Designing an antibody Fv against an FGGY family carbohydrate kinase

The target is an FGGY family carbohydrate kinase from Burkholderiaceae, possibly just one domain of it.

Target sequence: MFLGIDLGTTELKALLLADNGHVVGTARYPLEISRPRHRWSEQDPEDWWRATRIALATLRKNYPDAFARI

Starting heavy (HC) and light (LC) chains, each numbered sequentially: VH: EVHLVESGGGLVQPGRSLRLSCAASGFTFSDNLMHWVRQAPGKGLEWVSDINHDGSNIGYADSVKGRFTVSRDNAKNSLYLQMNSLRGEDTAIYYCAKDLGLNAEDDDDLIQVWGQGTTVTVSS VL: DIQMTQSPILLSASVGDRVTITCRASQSVDSYVNWYQQRTNGSPRLLIYAERFRASGVPSRFSGSGSGTDFTLTINSLQPDDEADYYCQQVDADKPTTFGAGTRLEIK

The predicted pose of the binder on its target:
């Protein structure tokens, strides 16, 4: 069982993968889509870590058995 | 197009039992965490229970633990709440709600929906 | 468990006003905070999820902000249809979900 993290511009997505590559479950958490008019796309690293923790906790809540086998 | 319809409410005496049902349509029910939330007359929202996609992880509010049992039947797209040993303080409108779907692949599942509610009155 | 203390309990305002409703968590919220609207005789409707993101179909006059323990819902240019009860909700994957006690918004 493997964990994948996809850090996109609009969301962080976490996924649980079986050994055969099938997706067992996903979780996502929104990220800021765009910056105000003056600055483009500067994201706080702490927001990314918070999103990651929340996504992992969501996977654990929804797929407890699969999550335990990471 | 997402719809949740609760049923099974009614007037019952203290100590009796009721079973609520929630019929779901318009989304992949078997992928979604579901909630029961209640609202006493003139009061705020109180979370009652949740259940993950396959029923392997269930939570209850302390006020109902040991008396209420949540379950689901994914083949019937249905959520249930068995309410035993009912008390006056259980009088409320009971809503089923689809979780926001942060575990969903599709952006269309990022819609949280509540049913219209079913009323439970526990009175002598 | 995380308690959500919502204020004010009752808010009276006029059409066109800017109003702010606050929730304070009893401890720092690692998960996220949502906001709901409930009109008289209606079901709750999600307005804001994850502190600041508007749900589909929610007018742009609704906005949310906050982090840690302090969260706000702001309604700019209040409309008559905004008369409702408003609730914050903290969502935690490992702890029971909790709601604030609600704010009743009345239009003068």
């Amino acid at each position: 069982m493997f964990l994948g993290i996809d850090l996109g511009t609009t969301e962080l997505k976490a996924l649980l993968l079986a050994d055969n590559g099938h997706v067992v479950g996903t979780a996502r958490y929104p990220l800021e889509i765009s910056r105000p008019r003056h600055r483009w796309s500067e994201q706080d690293p702490e927001d990314w870590w918070r999103a990651t923790r929340i996504a992992l906790a969501t996977l654990r809540k929804n797929y407890p058995d699969a999550f335990a086998r990471i | 197009e997402v719809h949740l319809v609760e049923s099974g409410g009614g007037l019952v005496q203290p100590g009796r039992s009721l079973r609520l049902s929630c019929a779901a349509s318009g989304f992949t029910f078997s992928d979604n965490l579901m909630h029961w939330v209640r609202q006493a007359p003139g009061k705020g929202l109180e979370w009652v229970s949740d259940i993950n996609h396959d029923g392997s992880n269930i939570g209850y509010a302390d006020s109902v633990k040991g008396r209420f049992t949540v379950s689901r039947d994914n083949a019937k797209n249905s959520l249930y709440l068995q309410m035993n040993s009912l008390r006056g303080e259980d009088t409320a409108i009971y809503y089923c709600a689809k979780d926001l779907g942060l575990n969903a692949e599709d952006d269309d599942d990022l819609i949280q929906v509540w049913g219209q509610g079913t009323t439970v009155t526990v009175s002598s | 468990d995380i308690q959500m203390t919502q204020s004010p309990i009752l808010l009276s305002a006029s059409v066109g006003d800017r109003v702010t409703i606050t929730c304070r968590a009893s401890q720092s919220v690692d998960s996220y905070v949502n906001w709901y609207q409930q009109r008289t005789n209606g079901s709750p409707r999600l307005l804001i999820y994850a502190e600041r993101f508007r749900a589909s179909g929610v007018p742009s006059r609704f906005s949310g902000s906050g982090s840690g323990t302090d969260f706000t819902l702001t309604i700019n240019s209040l409309q008559p249809d905004d008369e409702a009860d408003y609730y914050c909700q903290q969502v935690d994957a490992d702890k029971p979900t909790t709601f604030g006690a609600g704010t009743r918004l009345e239009i003068k």

All structures and binding outcomes here are computed, not measured.

Suppose L becomes I at HC position 33, in CDR-H1. Would the starting design bind more poorly?

Prediction: No, better. Leucine packs against target K61, while isoleucine reaches N62 too. Branching nearer the backbone may suit this end of the target helix. The mutation is carried forward.

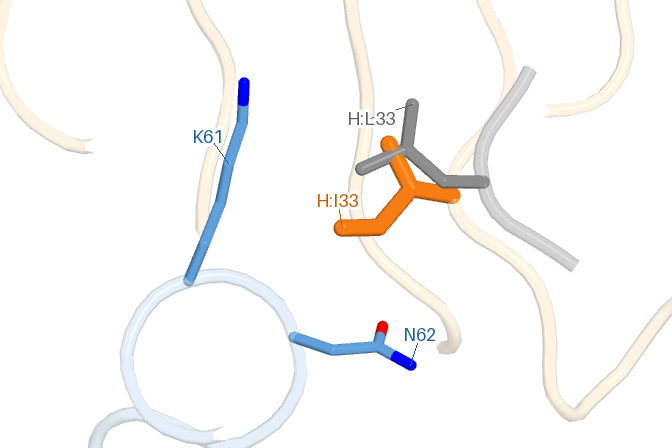
L to I at HC position 33 beside target K61 and N62, with the old side chain gray, the new one orange and target residues blue. Each close-up shows one of several predicted models, with close polar atoms joined by dashes; the discussion ignores those that don't recur across predictions.

Relative to the best design so far, does I to A at HC position 33 with E to D at LC position 51 bind more tightly or loosely?

Prediction: Neither, about the same. Alanine gives up the packing on target K61 and only grazes N62, while aspartate keeps the CDR-L2 salt bridge to target R50. New contacts from LC D30 to target R53 may compensate. Neither mutation is kept.

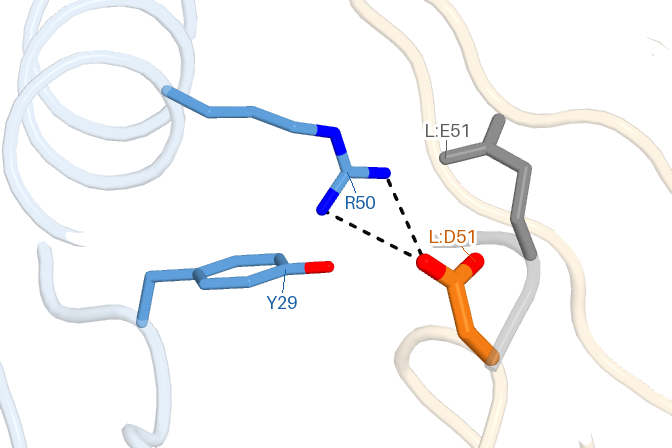
E to D at LC position 51, with target Y29 and R50.

Does D to Q at LC position 94, in CDR-L3, make binding more or less avid than in the best design so far?

Prediction: About equally avid. A salt bridge to target R60 gives way to packing on the same residue, suggesting that the charge is dispensable here. Aspartate stays.

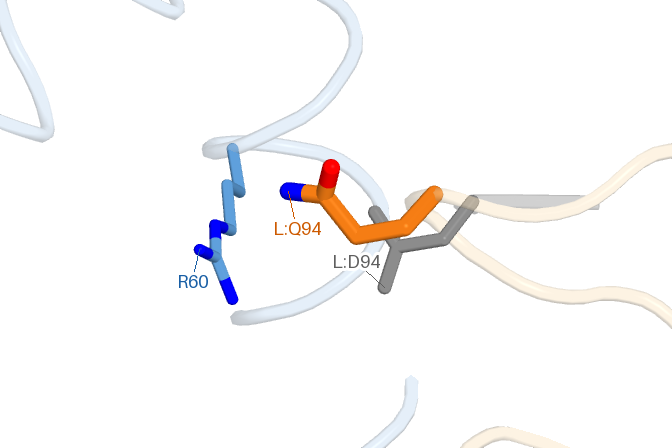
D to Q at LC position 94, with target R60.

What's the binding outcome of D to F at HC position 109, in CDR-H3?

Prediction: No meaningful shift. Aspartate only brushes target R28, whereas phenylalanine rests against P30. The added nonpolar contact apparently brings no net benefit, and the mutation is dropped.

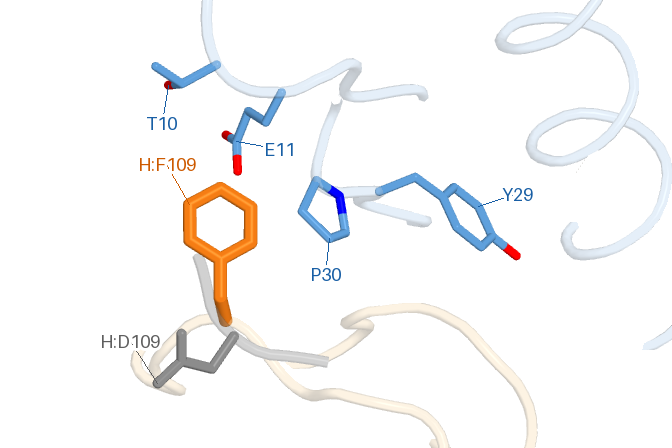
D to F at HC position 109, with target E11, Y29 and P30.

Imagine the best design so far with H to R at HC position 53 and L to Y at HC position 110. How would its affinity compare?

Prediction: Higher. In CDR-H2, arginine packs on target N62 and Y63 much as histidine does. In CDR-H3, leucine hardly reaches target R28, but tyrosine lies against R28 and P30 and hydrogen bonds to E11, a fitting use of a ring with a polar tip. The backbones of HC G101 and D109 also gain hydrogen bonds to R28. The mutations share the credit, and both are carried forward.

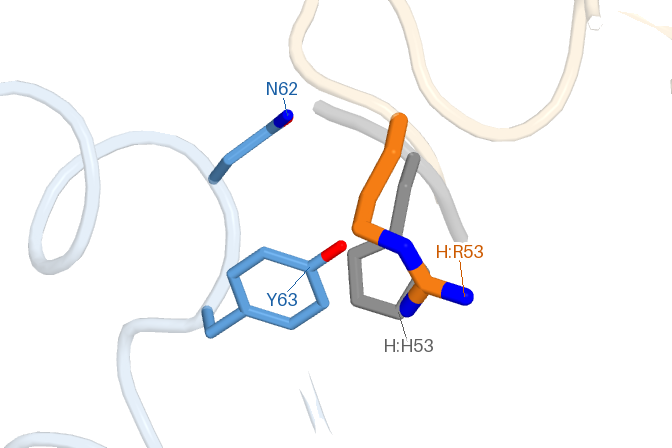
H to R at HC position 53, with target N62 and Y63.

What is the expected outcome of L to Q at HC position 102 with E to D at HC position 105?

Prediction: Probably diminished binding. Leucine packs on target Y29 and makes a backbone-to-backbone hydrogen bond with R28, and glutamine keeps neither. HC position 105 makes only glancing contact either way. The pose shifts, perhaps because CDR-H3 loses its hold on the target strand. Both mutations are dropped.

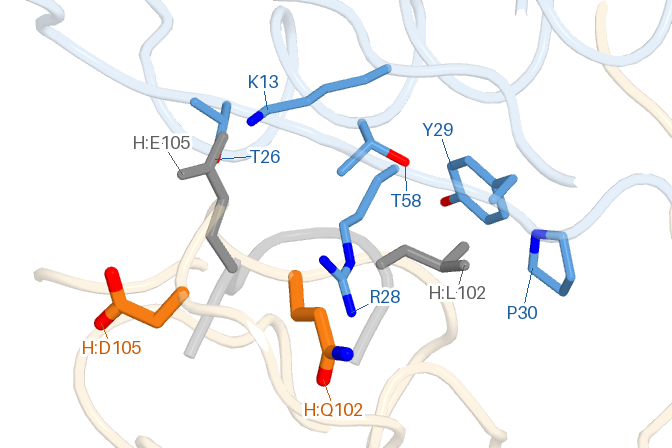
L to Q at HC position 102 and E to D at HC position 105, with target K13, T26, R28 and Y29.

Suppose R becomes F at HC position 53. Would the best design so far become a poorer binder?

Prediction: Yes, much poorer. Phenylalanine keeps the packing on target N62 and Y63 and the backbone hydrogen bond to N62, so local contacts do not explain the drop. Elsewhere, HC D31 loses its bond to N62, and HC G101 and D109 lose theirs to R28. Arginine stays.

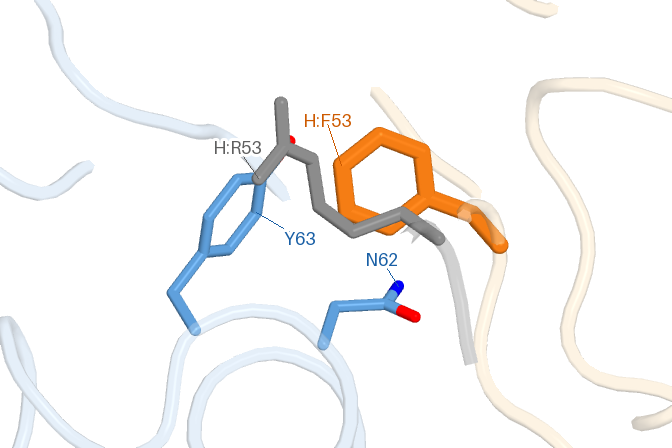
R to F at HC position 53, with target N62 and Y63.

Relative to the best design so far, is F to N at LC position 53 with D to Y at LC position 94 tighter or looser?

Prediction: Far looser. Phenylalanine in CDR-L2 covers target P30, L31 and E32, a patch that the small, polar asparagine scarcely touches. Tyrosine trades the salt bridge to target R60 for packing on A57 and R60. Since glutamine is tolerated at LC position 94, the lost phenylalanine is a plausible cause, though tyrosine's bulk could also hurt. Neither is kept.

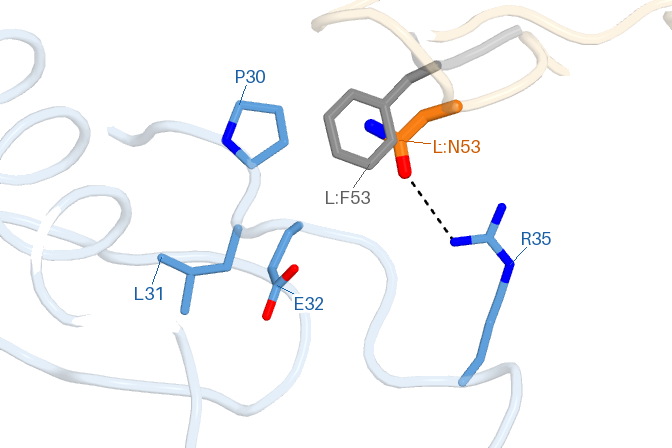
F to N at LC position 53, with target P30, L31 and E32.

Does G to Q at HC position 101 with R to H at LC position 52 bind more or less avidly than the best design so far?

Prediction: Much less avidly. Glycine bonds to target R28 through its backbone, while glutamine uses its side chain and also packs on T58. Histidine replaces a salt bridge to target E32 with a hydrogen bond to D47. HC L102 loses its packing on Y29, so a side chain at 101 may disturb CDR-H3, but either mutation could be responsible. Both are dropped.

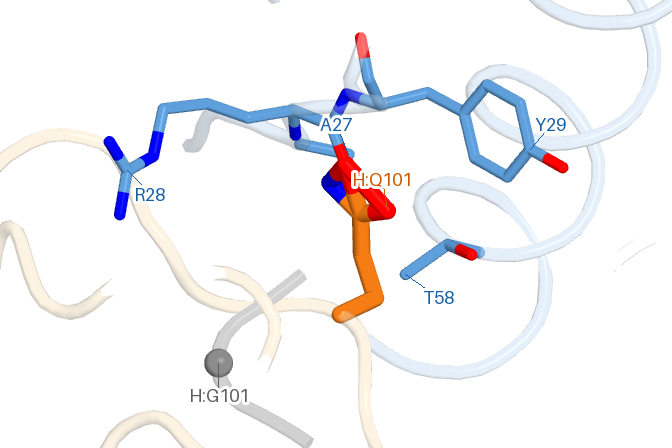
G to Q at HC position 101, with target R28, Y29 and T58.

What's the binding outcome of L to Y at HC position 102 with F to V at LC position 53?

Prediction: A large reduction. Tyrosine holds no lasting contact where leucine engages target R28 and Y29. Valine only skims target E32, leaving P30 and L31. Both sides of this stretch lose contacts, which probably explains the drop, and neither mutation is kept.

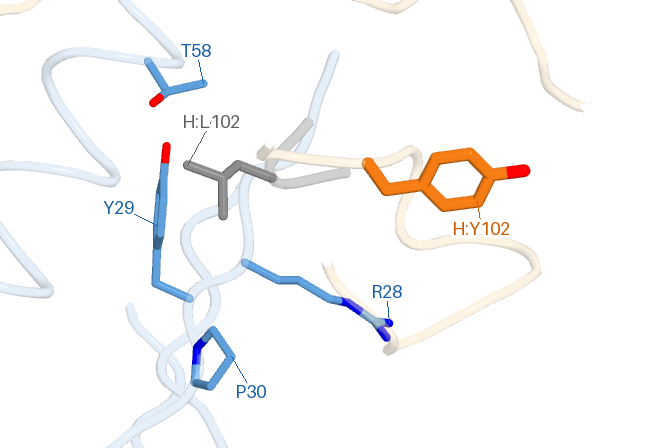
L to Y at HC position 102, with target R28, Y29 and P30.

Imagine the best design so far with N to R at HC position 52 and L to F at HC position 102. How would its affinity compare?

Prediction: Far lower. Phenylalanine preserves leucine's contacts with target R28 and Y29 and adds T58. Arginine still bonds to the backbone of target K61, but packs on P64 instead of K61 and N62. The salt bridge from HC D50 to K61 disappears, so a long, positive side chain may disrupt this corner, although its effect is not isolated. Both are dropped.

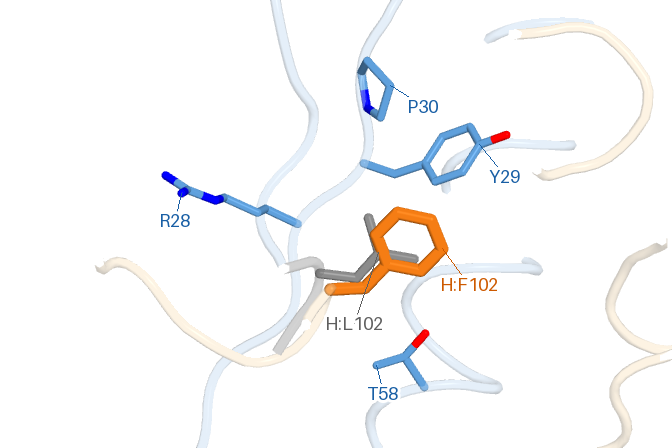
L to F at HC position 102, with target R28, Y29 and T58.

What is the expected outcome of D to N at HC position 50 with S to N at LC position 31?

Prediction: Probably diminished binding. The HC salt bridge to target K61 becomes a hydrogen bond without charge pairing. In CDR-L1, the backbone bond to target R50 is lost, and asparagine merely grazes target R53 and A57. The pose shifts, possibly because both holds on the helix loosen. Neither mutation is kept.

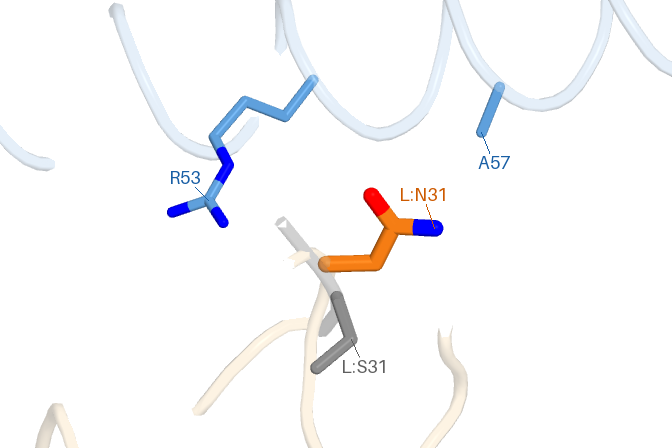
S to N at LC position 31, with target R53 and A57 and the old binder laid onto the new pose.

Suppose Y becomes G at HC position 110. Would the best design so far bind more poorly?

Prediction: Yes, much more poorly. Glycine has no side chain to reach target E11, R28 or P30, and the backbone bonds from HC G101 and D109 to R28 vanish too. This suggests that tyrosine both grips the target and steadies CDR-H3, so it stays.

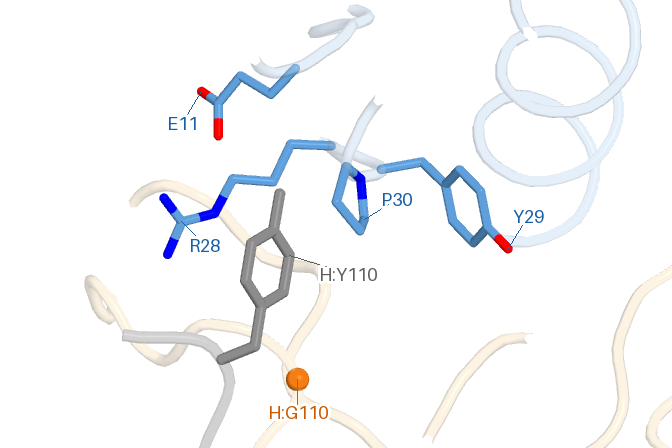
Y to G at HC position 110, with target E11, R28 and P30.

Relative to the best design so far, is A to S at HC position 104 with E to D at LC position 51 tighter or looser?

Prediction: Tighter. Serine, like alanine, only lightly touches the target strand, and aspartate retains the salt bridge to target R50. The gain may be indirect: HC N103 now hydrogen bonds to target N62 and the T26 backbone, and HC L102 packs on T58 instead of Y29. Neither mutation is tested alone, and both are carried forward.

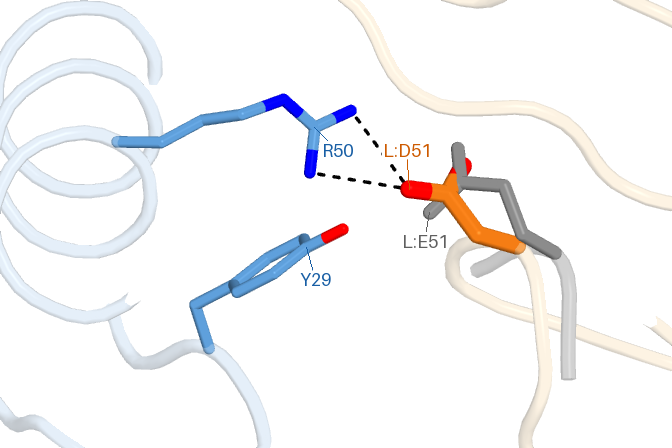
E to D at LC position 51, with target Y29 and R50.

Does D to Y at HC position 108 with D to S at LC position 94 bind more or less avidly than the best design so far?

Prediction: Much less avidly. The HC backbone bond to target R28 and the LC salt bridge to R60 are lost, and neither replacement keeps a stable contact. HC N103 also loses its hydrogen bonds. Because the R60 bridge appears dispensable earlier, a disturbed CDR-H3 is a plausible cause, though unproven. Both are dropped.

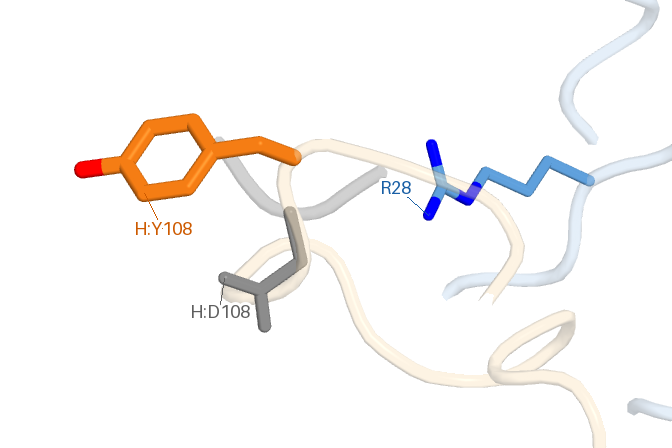
D to Y at HC position 108, with target R28.

The best design overall has I33, R53, S104 and Y110 in the HC and D51 in the LC, and is predicted to bind far better than the start.

Final sequences: VH: EVHLVESGGGLVQPGRSLRLSCAASGFTFSDNIMHWVRQAPGKGLEWVSDINRDGSNIGYADSVKGRFTVSRDNAKNSLYLQMNSLRGEDTAIYYCAKDLGLNSEDDDDYIQVWGQGTTVTVSS VL: DIQMTQSPILLSASVGDRVTITCRASQSVDSYVNWYQQRTNGSPRLLIYADRFRASGVPSRFSGSGSGTDFTLTINSLQPDDEADYYCQQVDADKPTTFGAGTRLEIK

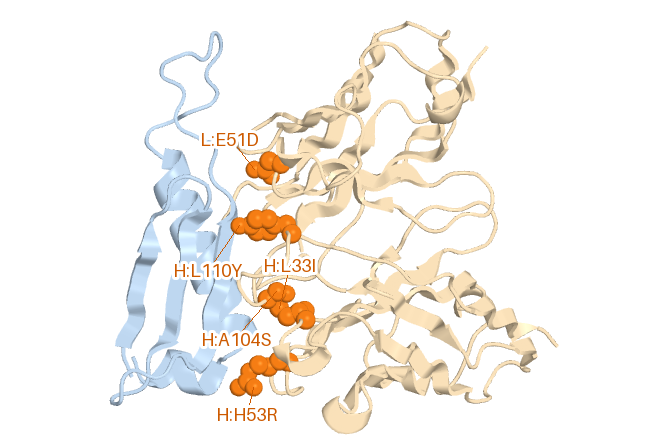
The whole final complex, with the target pale blue, the binder pale orange and side chains that differ from the start as orange spheres.

The predictions favor a CDR-H3 whose backbone bonds to target R28, through HC G101, L102, D108 and D109, with tyrosine at HC position 110 covering R28 and P30 and reaching E11. Around target K61 and N62, they favor branched, nonpolar HC I33, acidic D50, compact, polar N52 and N103, and arginine at HC position 53. In the LC, they favor an acid at position 51 facing target R50 and an aromatic ring at position 53 over target P30 to E32, while position 94 accepts glutamine as well as aspartate.

The clearest things to avoid are phenylalanine at HC position 53 and glycine at HC position 110. On the less certain evidence of paired mutations, the predictions also discourage replacing HC L102, enlarging HC G101, N52 or D108, neutralizing HC D50 and shrinking LC F53.